Student: The target is the sulfur relay protein TusB/DsrH from Acinetobacter.

Target sequence: MSNSTLYMIQASYAATAQVLEQLSQLYSENDQVILMGDAILAIEHPFLKQLKEIYILENEAQLLPQPDIANLKIINYAEFAELCLGFNRCISLK

Starting nanobody, numbered sequentially along its chain: QVQLVESGGGLVQPGGSLRLSCAASGFTFSEFLMTWVRQAPGKGPEWIADISKSGSINRDDSTKGRFTISRDNAKNTLYLQMTSLKPEDTALYYCFAFEIDDDTGIVGGFYRGPGTQVTVSS

Here is the predicted structure of the unmutated complex.
């Protein structure tokens, strides 16, 4: 089983850019990112736009600043449970 | 300290039945969405079912007639009753708990157990 991390970005909107800068130093090609809460408002951040895909929960989709995000995957809780199981670790960045 | 501990797995013949349990501690069990997910060797995770704090159930179509999720909030325990088991049901079965804020919908956290092995073989 390869080392892989699911990063859950749960920072306030004001803190999210700093968290994403830190993540850019840690992120590897097998990692995945899910945005939660106010962090979703930062979805246009350059680091996030470069990722193959990013996740949000469907119950938080109303937080999206715009409707069309090319690399976004909206998932429900069932899909989130499946996503979490696929990684060696899940880390919350607040 | 939060714990989720699955039990009740084992070796069973095709057509058999098992009841899995997930014992929870360290959090307010009755306030969480509870979920079963399984993973067979060499395959991706497969969600099976969840049960809300109000008792509402969602189930995957492929196991819908054979697997029944339930919860006992007094015992802080989640269950999966499995019947008519097939070799394809061989997997590690995991219990997940999701803390969901009723007012905002934001996931406050999640917990998972180490899993219990179910092996269906003749």
């Amino acid at each position: 089983m390869s080392n892989s991390t699911l990063y859950m970005i749960q920072a306030s909107y004001a803190a999210t850019a700093q968290v994403l800068e830190q993540l850019s130093q840690l992120y590897s090609e097998n990692d995945q990112v899910i945005l939660m809460g106010d962090a979703i408002l930062a979805i246009e951040h350059p680091f996030l736009k470069q990722l193959k895909e990013i996740y949000i929960l469907e119950n938080e989709a109303q937080l999206l600043p715009q409707p069309d995000i090319a690399n976004l995957k909206i998932i429900n809780y069932a899909e989130f449970a499946e996503l979490c199981l696929g990684f060696n670790r899940c880390i919350s960045l607040k | 300290q939060v714990q989720l501990v699955e039990s009740g797995g084992g070796l069973v013949q095709p057509g058999g039945s098992l009841r899995l349990s997930c014992a929870a501690s360290g959090f307010t069990f009755s306030e969480f969405l509870m979920t079963w997910v399984r993973q067979a060797p060499g395959k991706g995770p497969e969600w099976i079912a969840d049960i809300s704090k109000s008792g509402s159930i969602n189930r995957d179509d492929s196991t819908k007639g054979r697997f029944t999720i339930s919860r006992d909030n007094a015992k802080n325990t989640l269950y999966l009753q499995m019947t008519s088991l097939k070799p394809e049901d061989t997997a590690l079965y995991y219990c997940f708990a999701f803390e969901i804020d009723d007012d905002t919908g934001i996931v406050g956290g999640f917990y998972r157990g180490p899993g219990t092995q179910v092996t269906v073989s003749s």

Tutor: All the structures and binding effects we discuss are computed, not measured.

Student: Does Ile106→Pro, in the binder's CDR3 loop, leave binding intact?

Tutor: No, it is predicted to impair binding severely. In the parent, meaning the best design so far, Ile106 rests against the target's Gly37. With proline, no reliable bound arrangement emerges. Proline's ring restricts the backbone, so it may deny the loop a shape it needs.

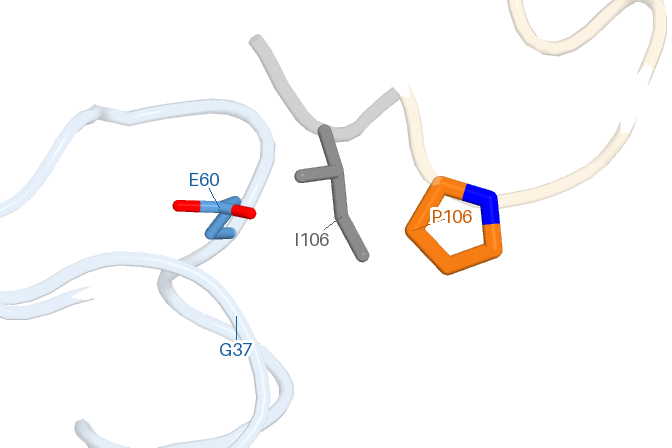
Ile106→Pro overlaid on the parent's pose near target Gly37 and Glu60, with the old side chain gray, the new one orange and target residues blue. Throughout, dashed lines are the polar contacts of just the one model drawn; some don't hold up in repeat predictions, and the text doesn't count them.

Student: Does the Phe96→Thr + Phe110→Pro design bind more tightly than the parent?

Tutor: No, far less tightly, by prediction. Both CDR3 rings cover nonpolar target residues: Phe96 meets Ala81 and Leu85, while Phe110 meets Met8, Phe80, Cys84 and Cys90. The mutant cannot be placed with confidence. Lost hydrophobic contact is a plausible cause, though neither mutation can be blamed alone.

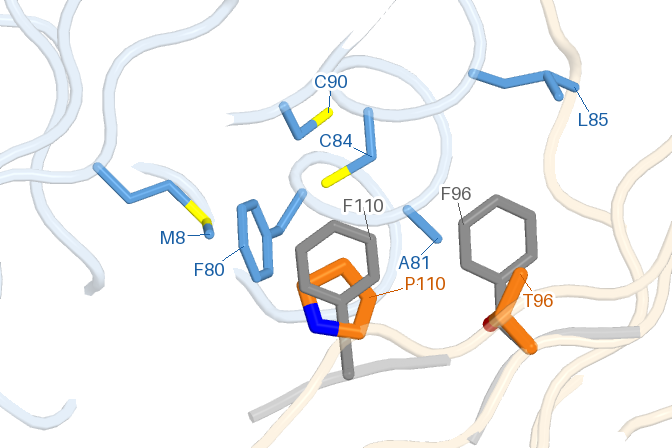
Phe96→Thr + Phe110→Pro overlaid on the parent's pose, with target Met8, Phe80, Ala81, Cys84, Leu85 and Cys90.

Student: Could Ile100→Val, in CDR3, weaken the interaction?

Tutor: Unlikely; it should stay similar, and the parent is kept. The shorter valine only grazes the target's Tyr77, which isoleucine lies against. Binder Gly105 loses its hydrogen bonds to target Asn59 and Tyr77, and binder Phe110 leaves target Met8. Perhaps in compensation, binder Ile106 settles against target Met36, Tyr77 and Phe80.

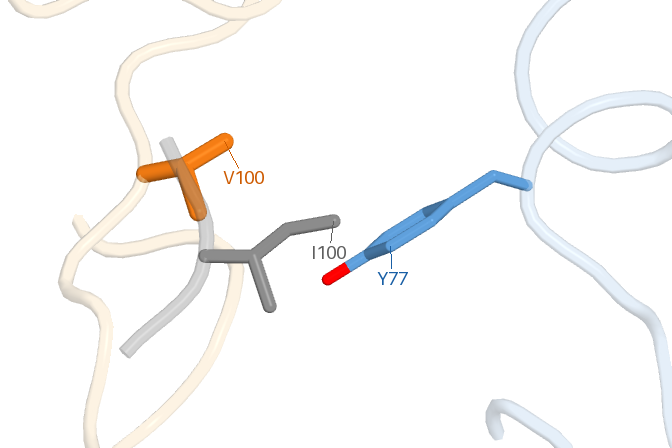
Ile100→Val beside target Tyr77.

Student: Does Ile100→Leu preserve binding?

Tutor: No, predicted binding is weaker. Isoleucine's contact with target Tyr77 gives way to an uncertain pose. Leucine is the same size but branches farther from the backbone than isoleucine or valine, which suggests that shape matters here.

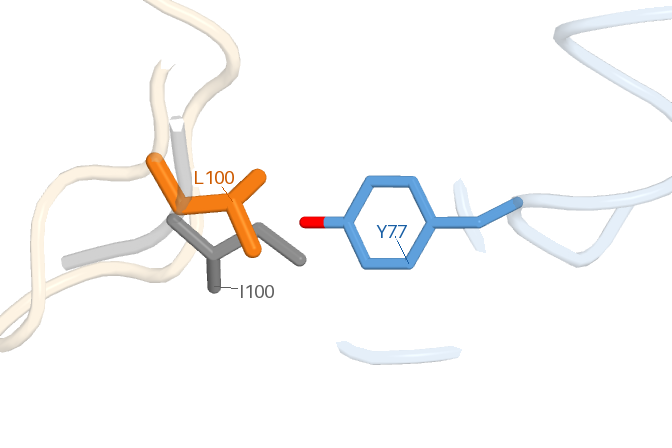
Ile100→Leu beside target Tyr77.

Student: Does the Ile106→Gly design hold the target more tightly than the parent?

Tutor: Yes, far more tightly in the prediction, and it becomes the parent. Isoleucine's contact with target Gly37 disappears, and glycine just brushes target Leu57, Glu60 and Tyr77. Binder Arg112 gains a hydrogen bond to the backbone of target Asn88, while binder Gly105 loses its bond to target Asn59. These contacts hardly explain so large a gain. Given the proline result, the loop may benefit from flexibility and minimal bulk here.

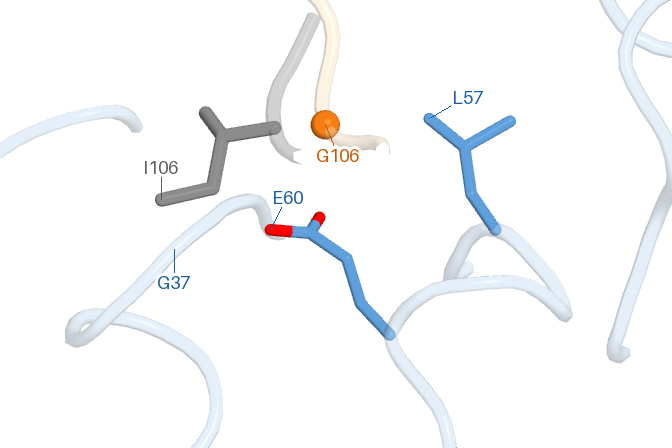
Ile106→Gly with target Gly37, Leu57 and Glu60.

Student: Could Phe98→Tyr + Ile100→His weaken the interaction?

Tutor: Yes, it is expected to weaken it greatly. In the parent's CDR3, Phe98 sits on target Phe80 and Ala81, and Ile100 on target Tyr77. The mutant finds no dependable pose. Both mutations bring polar groups to a largely nonpolar helix face, which may be costly, but their effects cannot be separated.

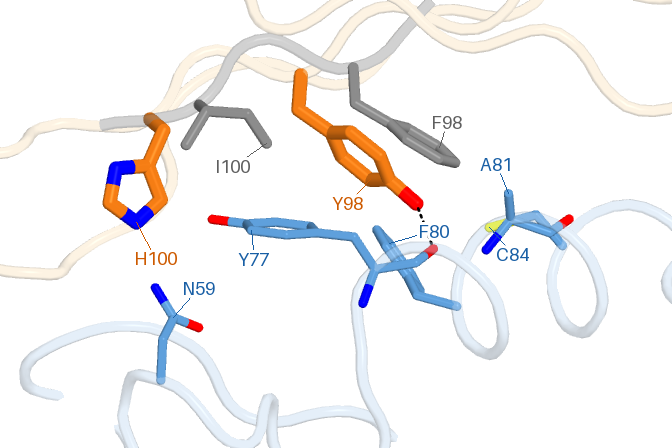
Phe98→Tyr + Ile100→His with target Asn59, Tyr77, Phe80, Ala81 and Cys84.

Student: Does Gly109→Asp leave binding intact?

Tutor: Yes, and it improves predicted binding, so it is carried forward. This CDR3 glycine has no lasting contact with the target, whereas aspartate forms a salt bridge with the target's Lys94. Pairing a negative carboxylate with that positive side chain probably accounts for the gain.

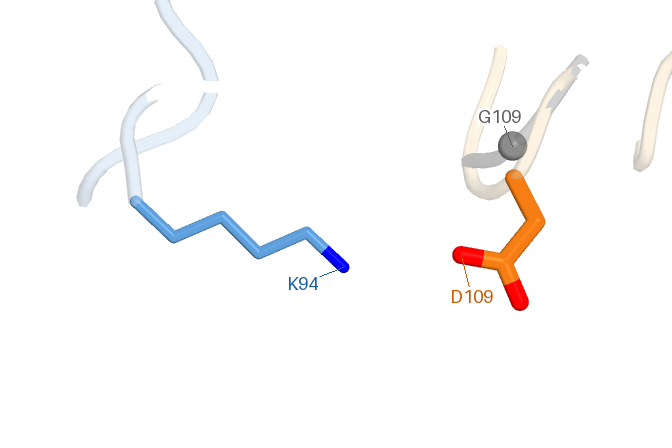
Gly109→Asp beside target Lys94.

Student: Does the Val107→Trp design bind more tightly than this parent?

Tutor: No, it is predicted to bind far less tightly. Val107, in CDR3, hydrogen-bonds through its backbone to target Gln10 and nestles among target Met36, Leu57 and Phe80. With tryptophan, the binder's placement becomes uncertain. The double ring is probably too large for that hydrophobic spot.

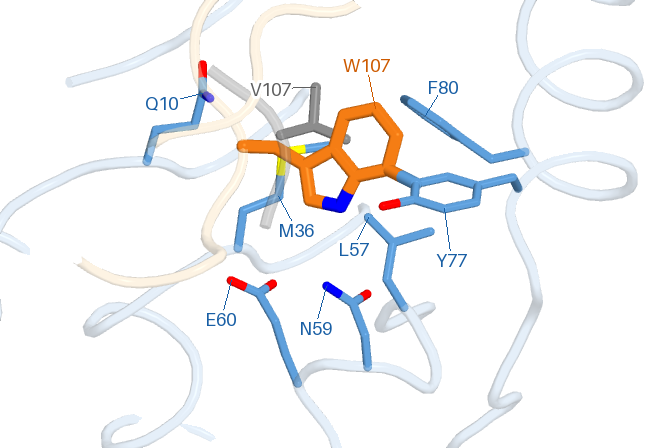
Val107→Trp among target residues including Gln10, Met36, Leu57 and Phe80.

Student: Could Phe96→Thr + Gly108→Thr weaken the interaction?

Tutor: Yes, the prediction is that it does. Phe96 lies against target Cys84 and Leu85, whereas Thr96 scarcely reaches Ala81 and Leu85. Further along CDR3, Gly108's backbone hydrogen bond to target Gln10 gives way to faint contact with Gln10 and Lys94. The Asp109 salt bridge also goes, and binder Phe98 replaces binder Leu33 against target Tyr77. Either mutation could be responsible.

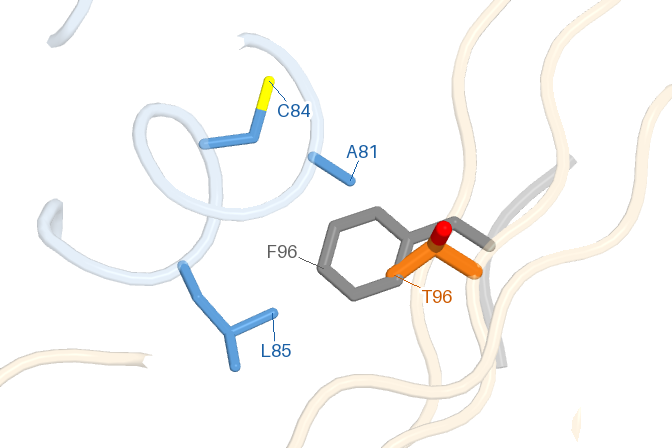
Phe96→Thr with target Ala81, Cys84 and Leu85.

Student: Does binding survive Asp109→Glu?

Tutor: Yes, predicted binding is essentially untouched, and the parent keeps aspartate. Glutamate makes the same salt bridge with target Lys94, suggesting that charge matters more than length. Binder Arg112 loses hydrogen bonds to the backbone of target Phe87 and Asn88, at no evident cost.

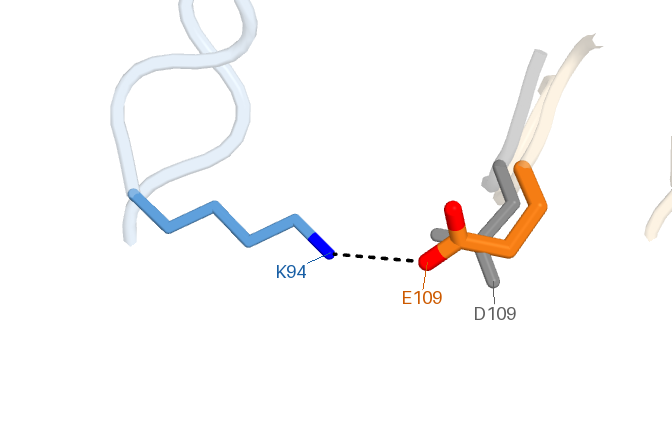
Asp109→Glu beside target Lys94.

Student: Is the Val107→Pro design a tighter binder than the parent?

Tutor: No, it is computed to be far weaker. Proline still meets target Met36 and Leu57 but loses Phe80 and the backbone hydrogen bond to Gln10, plausibly because it has no amide hydrogen to donate. Binder Arg112 also lets go of target Phe87 and Asn88. A new contact between binder Phe98 and target Tyr77 does not make up the difference.

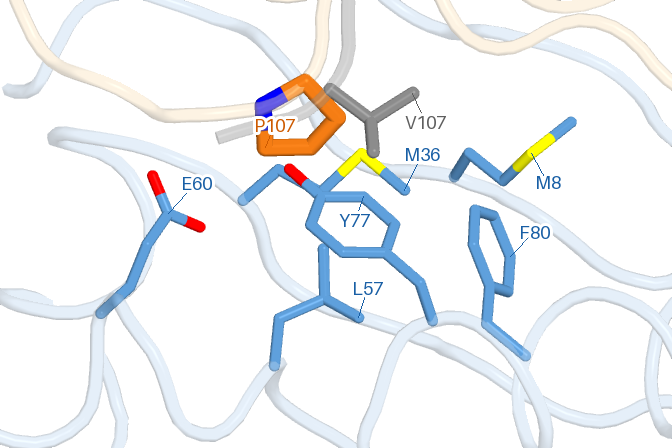
Val107→Pro among target residues including Met36, Leu57, Tyr77 and Phe80.

Student: Could Val107→Ile weaken the interaction?

Tutor: Unlikely; it is expected to stay similar, so valine remains. Isoleucine keeps the backbone bond to target Gln10 and the contacts with Met36, Leu57 and Phe80, and also reaches Tyr77. Meanwhile, binder Asp109 loses its salt bridge with target Lys94, so gain and loss may cancel.

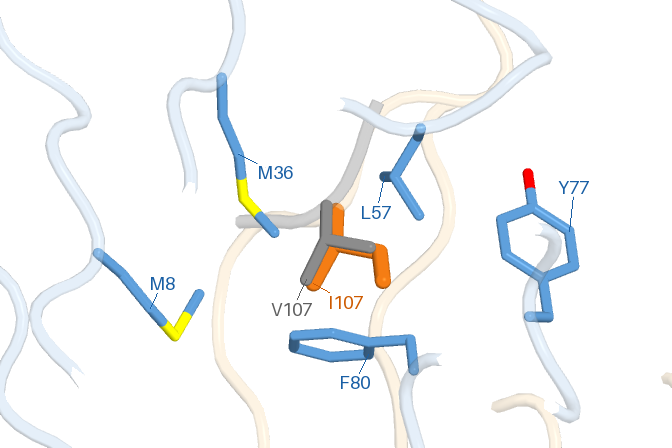
Val107→Ile with target Met8, Met36, Leu57, Tyr77 and Phe80.

Student: Does Thr35→Val, in CDR1, leave binding intact?

Tutor: Yes, modelled binding is about the same, and the parent stands. The two side chains are alike in shape, and each only skims target Ala81. Trading a hydroxyl for a methyl probably matters little with so slight a contact.

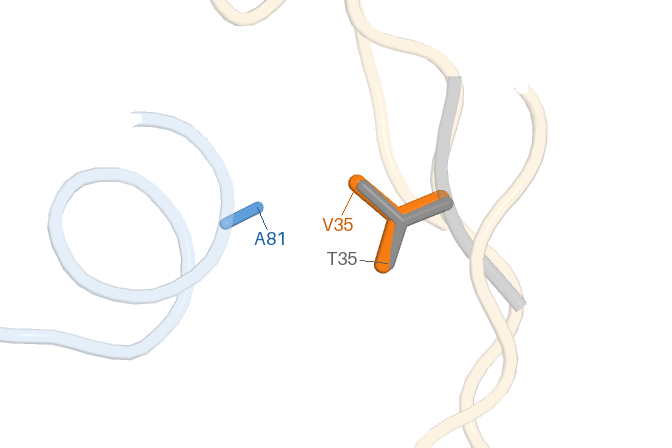
Thr35→Val beside target Ala81.

Student: Does the Phe96→Tyr + Phe110→Val design bind more tightly than the parent?

Tutor: Yes, it is predicted to bind more tightly, and both mutations are carried forward. Tyr96 keeps the ring against target Cys84 and Leu85 and adds a hydrogen bond to Leu85's backbone, a good use for a hydroxyl. Phe110 touches target Met8 and Cys90, whereas the smaller Val110 touches Met8 and Phe80. Binder Val107 gains contact with target Tyr77. Binder Arg112 now leans on target Leu85, giving up hydrogen bonds to the backbone of Cys84, Phe87 and Asn88. Neither mutation appears alone, so the credit belongs to the pair.

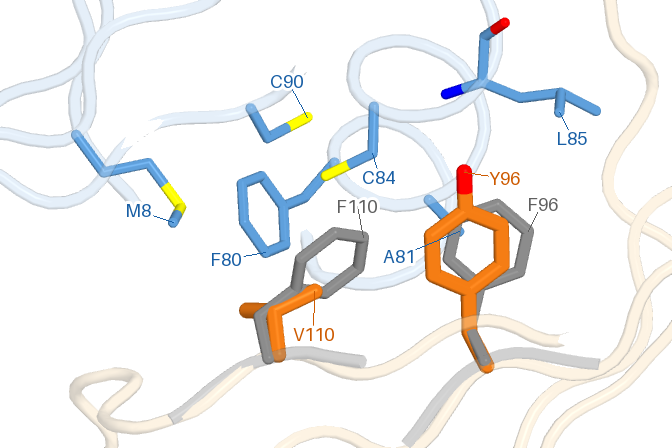
Phe96→Tyr + Phe110→Val with target Met8, Phe80, Ala81, Cys84, Leu85 and Cys90.

Student: Could Ile100→Leu weaken the interaction in this new parent?

Tutor: Yes, it is again predicted to weaken it. Like isoleucine, leucine lies against target Tyr77, but binder Val107 loses its own contact with that ring. The different branching may disturb how neighbouring side chains fit around the tyrosine.

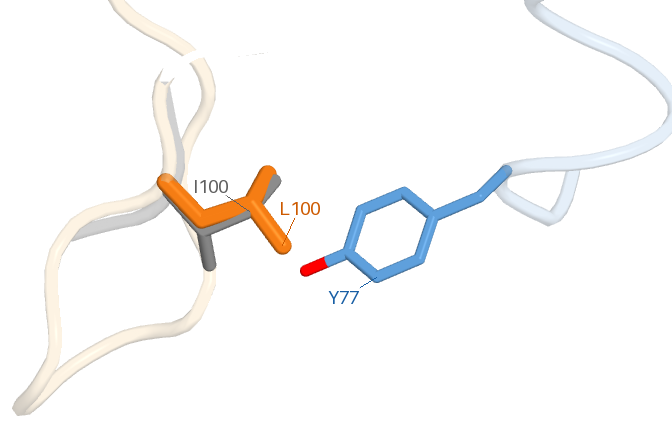
Ile100→Leu next to target Tyr77.

Student: Does Ile100→Tyr leave binding intact?

Tutor: No, computed binding falls sharply. Despite its size, tyrosine makes only glancing contact with target Tyr77, suggesting that it cannot fit as isoleucine does. Binder Arg112 regains its hydrogen bonds to the backbone of target Cys84, Phe87 and Asn88, but they do not rescue the design.

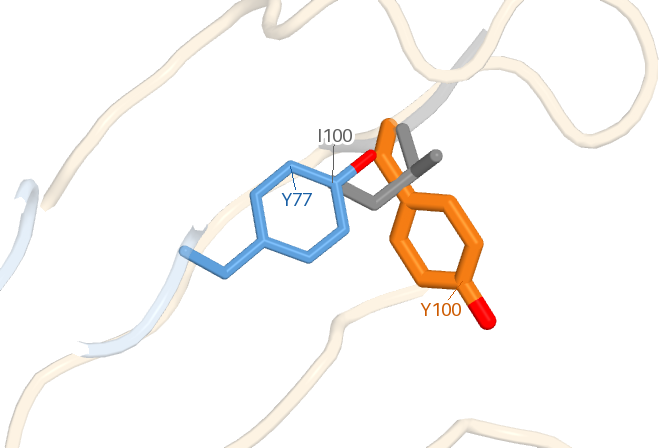
Ile100→Tyr beside target Tyr77.

Student: Does the Thr104→Arg + Gly106→Tyr design bind more tightly than the parent?

Tutor: No, far less tightly, according to the prediction. Thr104, in CDR3, lightly touches target Asn59 and Glu60, while arginine finds no steady partner. Tyr106 presses on target Gly37 and Glu60, where glycine only brushes Glu60. The contacts alone do not explain the drop. Bulk at 106 may strain the loop, though arginine could also contribute.

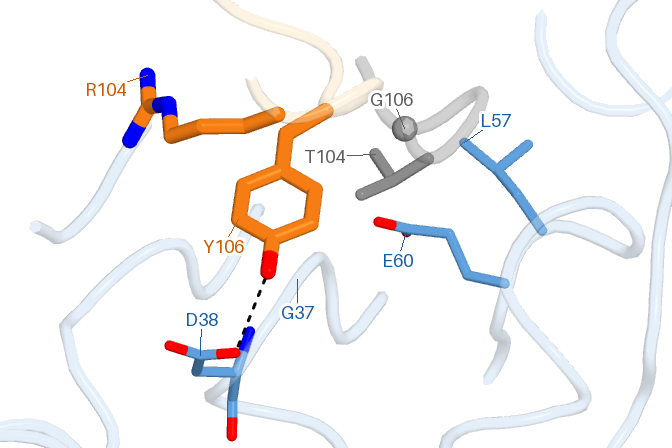
Thr104→Arg + Gly106→Tyr with target Gly37, Asp38, Leu57 and Glu60.

Student: Could Tyr96→Thr + Phe98→Leu weaken the interaction?

Tutor: Yes, a large loss is predicted. In the parent, Tyr96 covers target Cys84 and Leu85 and bonds to Leu85's backbone, while Phe98 covers target Phe80 and Ala81. Without these rings, no convincing complex emerges. The smaller side chains probably leave that helix poorly covered, although their separate shares are unknown.

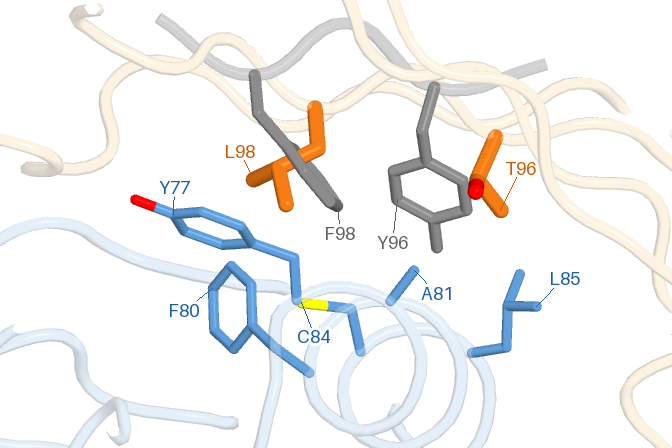
Tyr96→Thr + Phe98→Leu with target Tyr77, Phe80, Ala81, Cys84 and Leu85.

Student: Does Gly105→Tyr + Gly106→Ser preserve binding?

Tutor: No, it impairs predicted binding. Tyr105 keeps glycine's backbone hydrogen bond to target Tyr77, adds one to target Asn59 and rests against that residue. Ser106 turns a faint touch on target Glu60 into a hydrogen bond and also bonds to the backbone of target Gly37. These added contacts do not explain the loss; perhaps the loop prefers backbone angles that glycine adopts most easily.

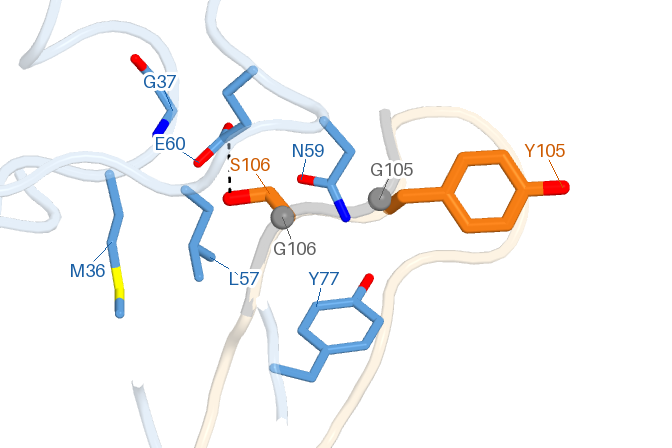
Gly105→Tyr + Gly106→Ser among target residues including Gly37, Asn59, Glu60 and Tyr77.

Student: Which design comes out best overall?

Tutor: The one carrying Phe96→Tyr + Ile106→Gly + Gly109→Asp + Phe110→Val. It is predicted to bind far better than the starting nanobody, and its interface is modelled with confidence.

Its sequence: QVQLVESGGGLVQPGGSLRLSCAASGFTFSEFLMTWVRQAPGKGPEWIADISKSGSINRDDSTKGRFTISRDNAKNTLYLQMTSLKPEDTALYYCYAFEIDDDTGGVGDVYRGPGTQVTVSS

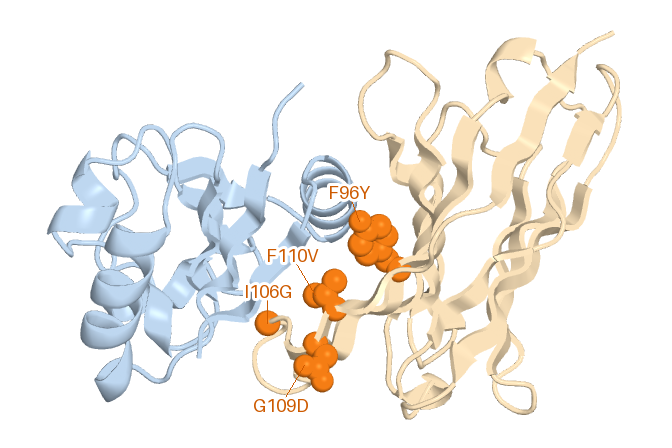
The whole final complex, with the target pale blue, the binder pale orange and side chains that differ from the start as orange spheres.

Student: What does this target want from a binder?

Tutor: The predictions favor hydrophobic cover along the target helix from Tyr77 to Leu85. The binder's framework supplies part of it through Val37, Pro45, Trp47 and Tyr94, with Leu33 from CDR1, although these designs never vary them. CDR3 does best with aromatic rings at 96 and 98 and a compact, beta-branched residue, isoleucine or valine, at 100. Tyrosine at 96 is favored together with valine at 110.

Beside the helix, they favor glycine at binder position 106, and valine or isoleucine at 107 to fit against target Met36, Leu57 and Phe80 while the backbone bonds to Gln10. An acidic residue at 109 suits target Lys94. The binder's glycines at 105 and 108 seem worth keeping, though that evidence comes only from paired mutations.

The predictions disfavor proline at 106 or 107, tryptophan at 107, leucine or tyrosine at 100, and combinations that strip the ring from 96 or put a side chain back at 106. Extra hydrogen bonds alone are a poor guide, and the fit of the loop appears to matter more.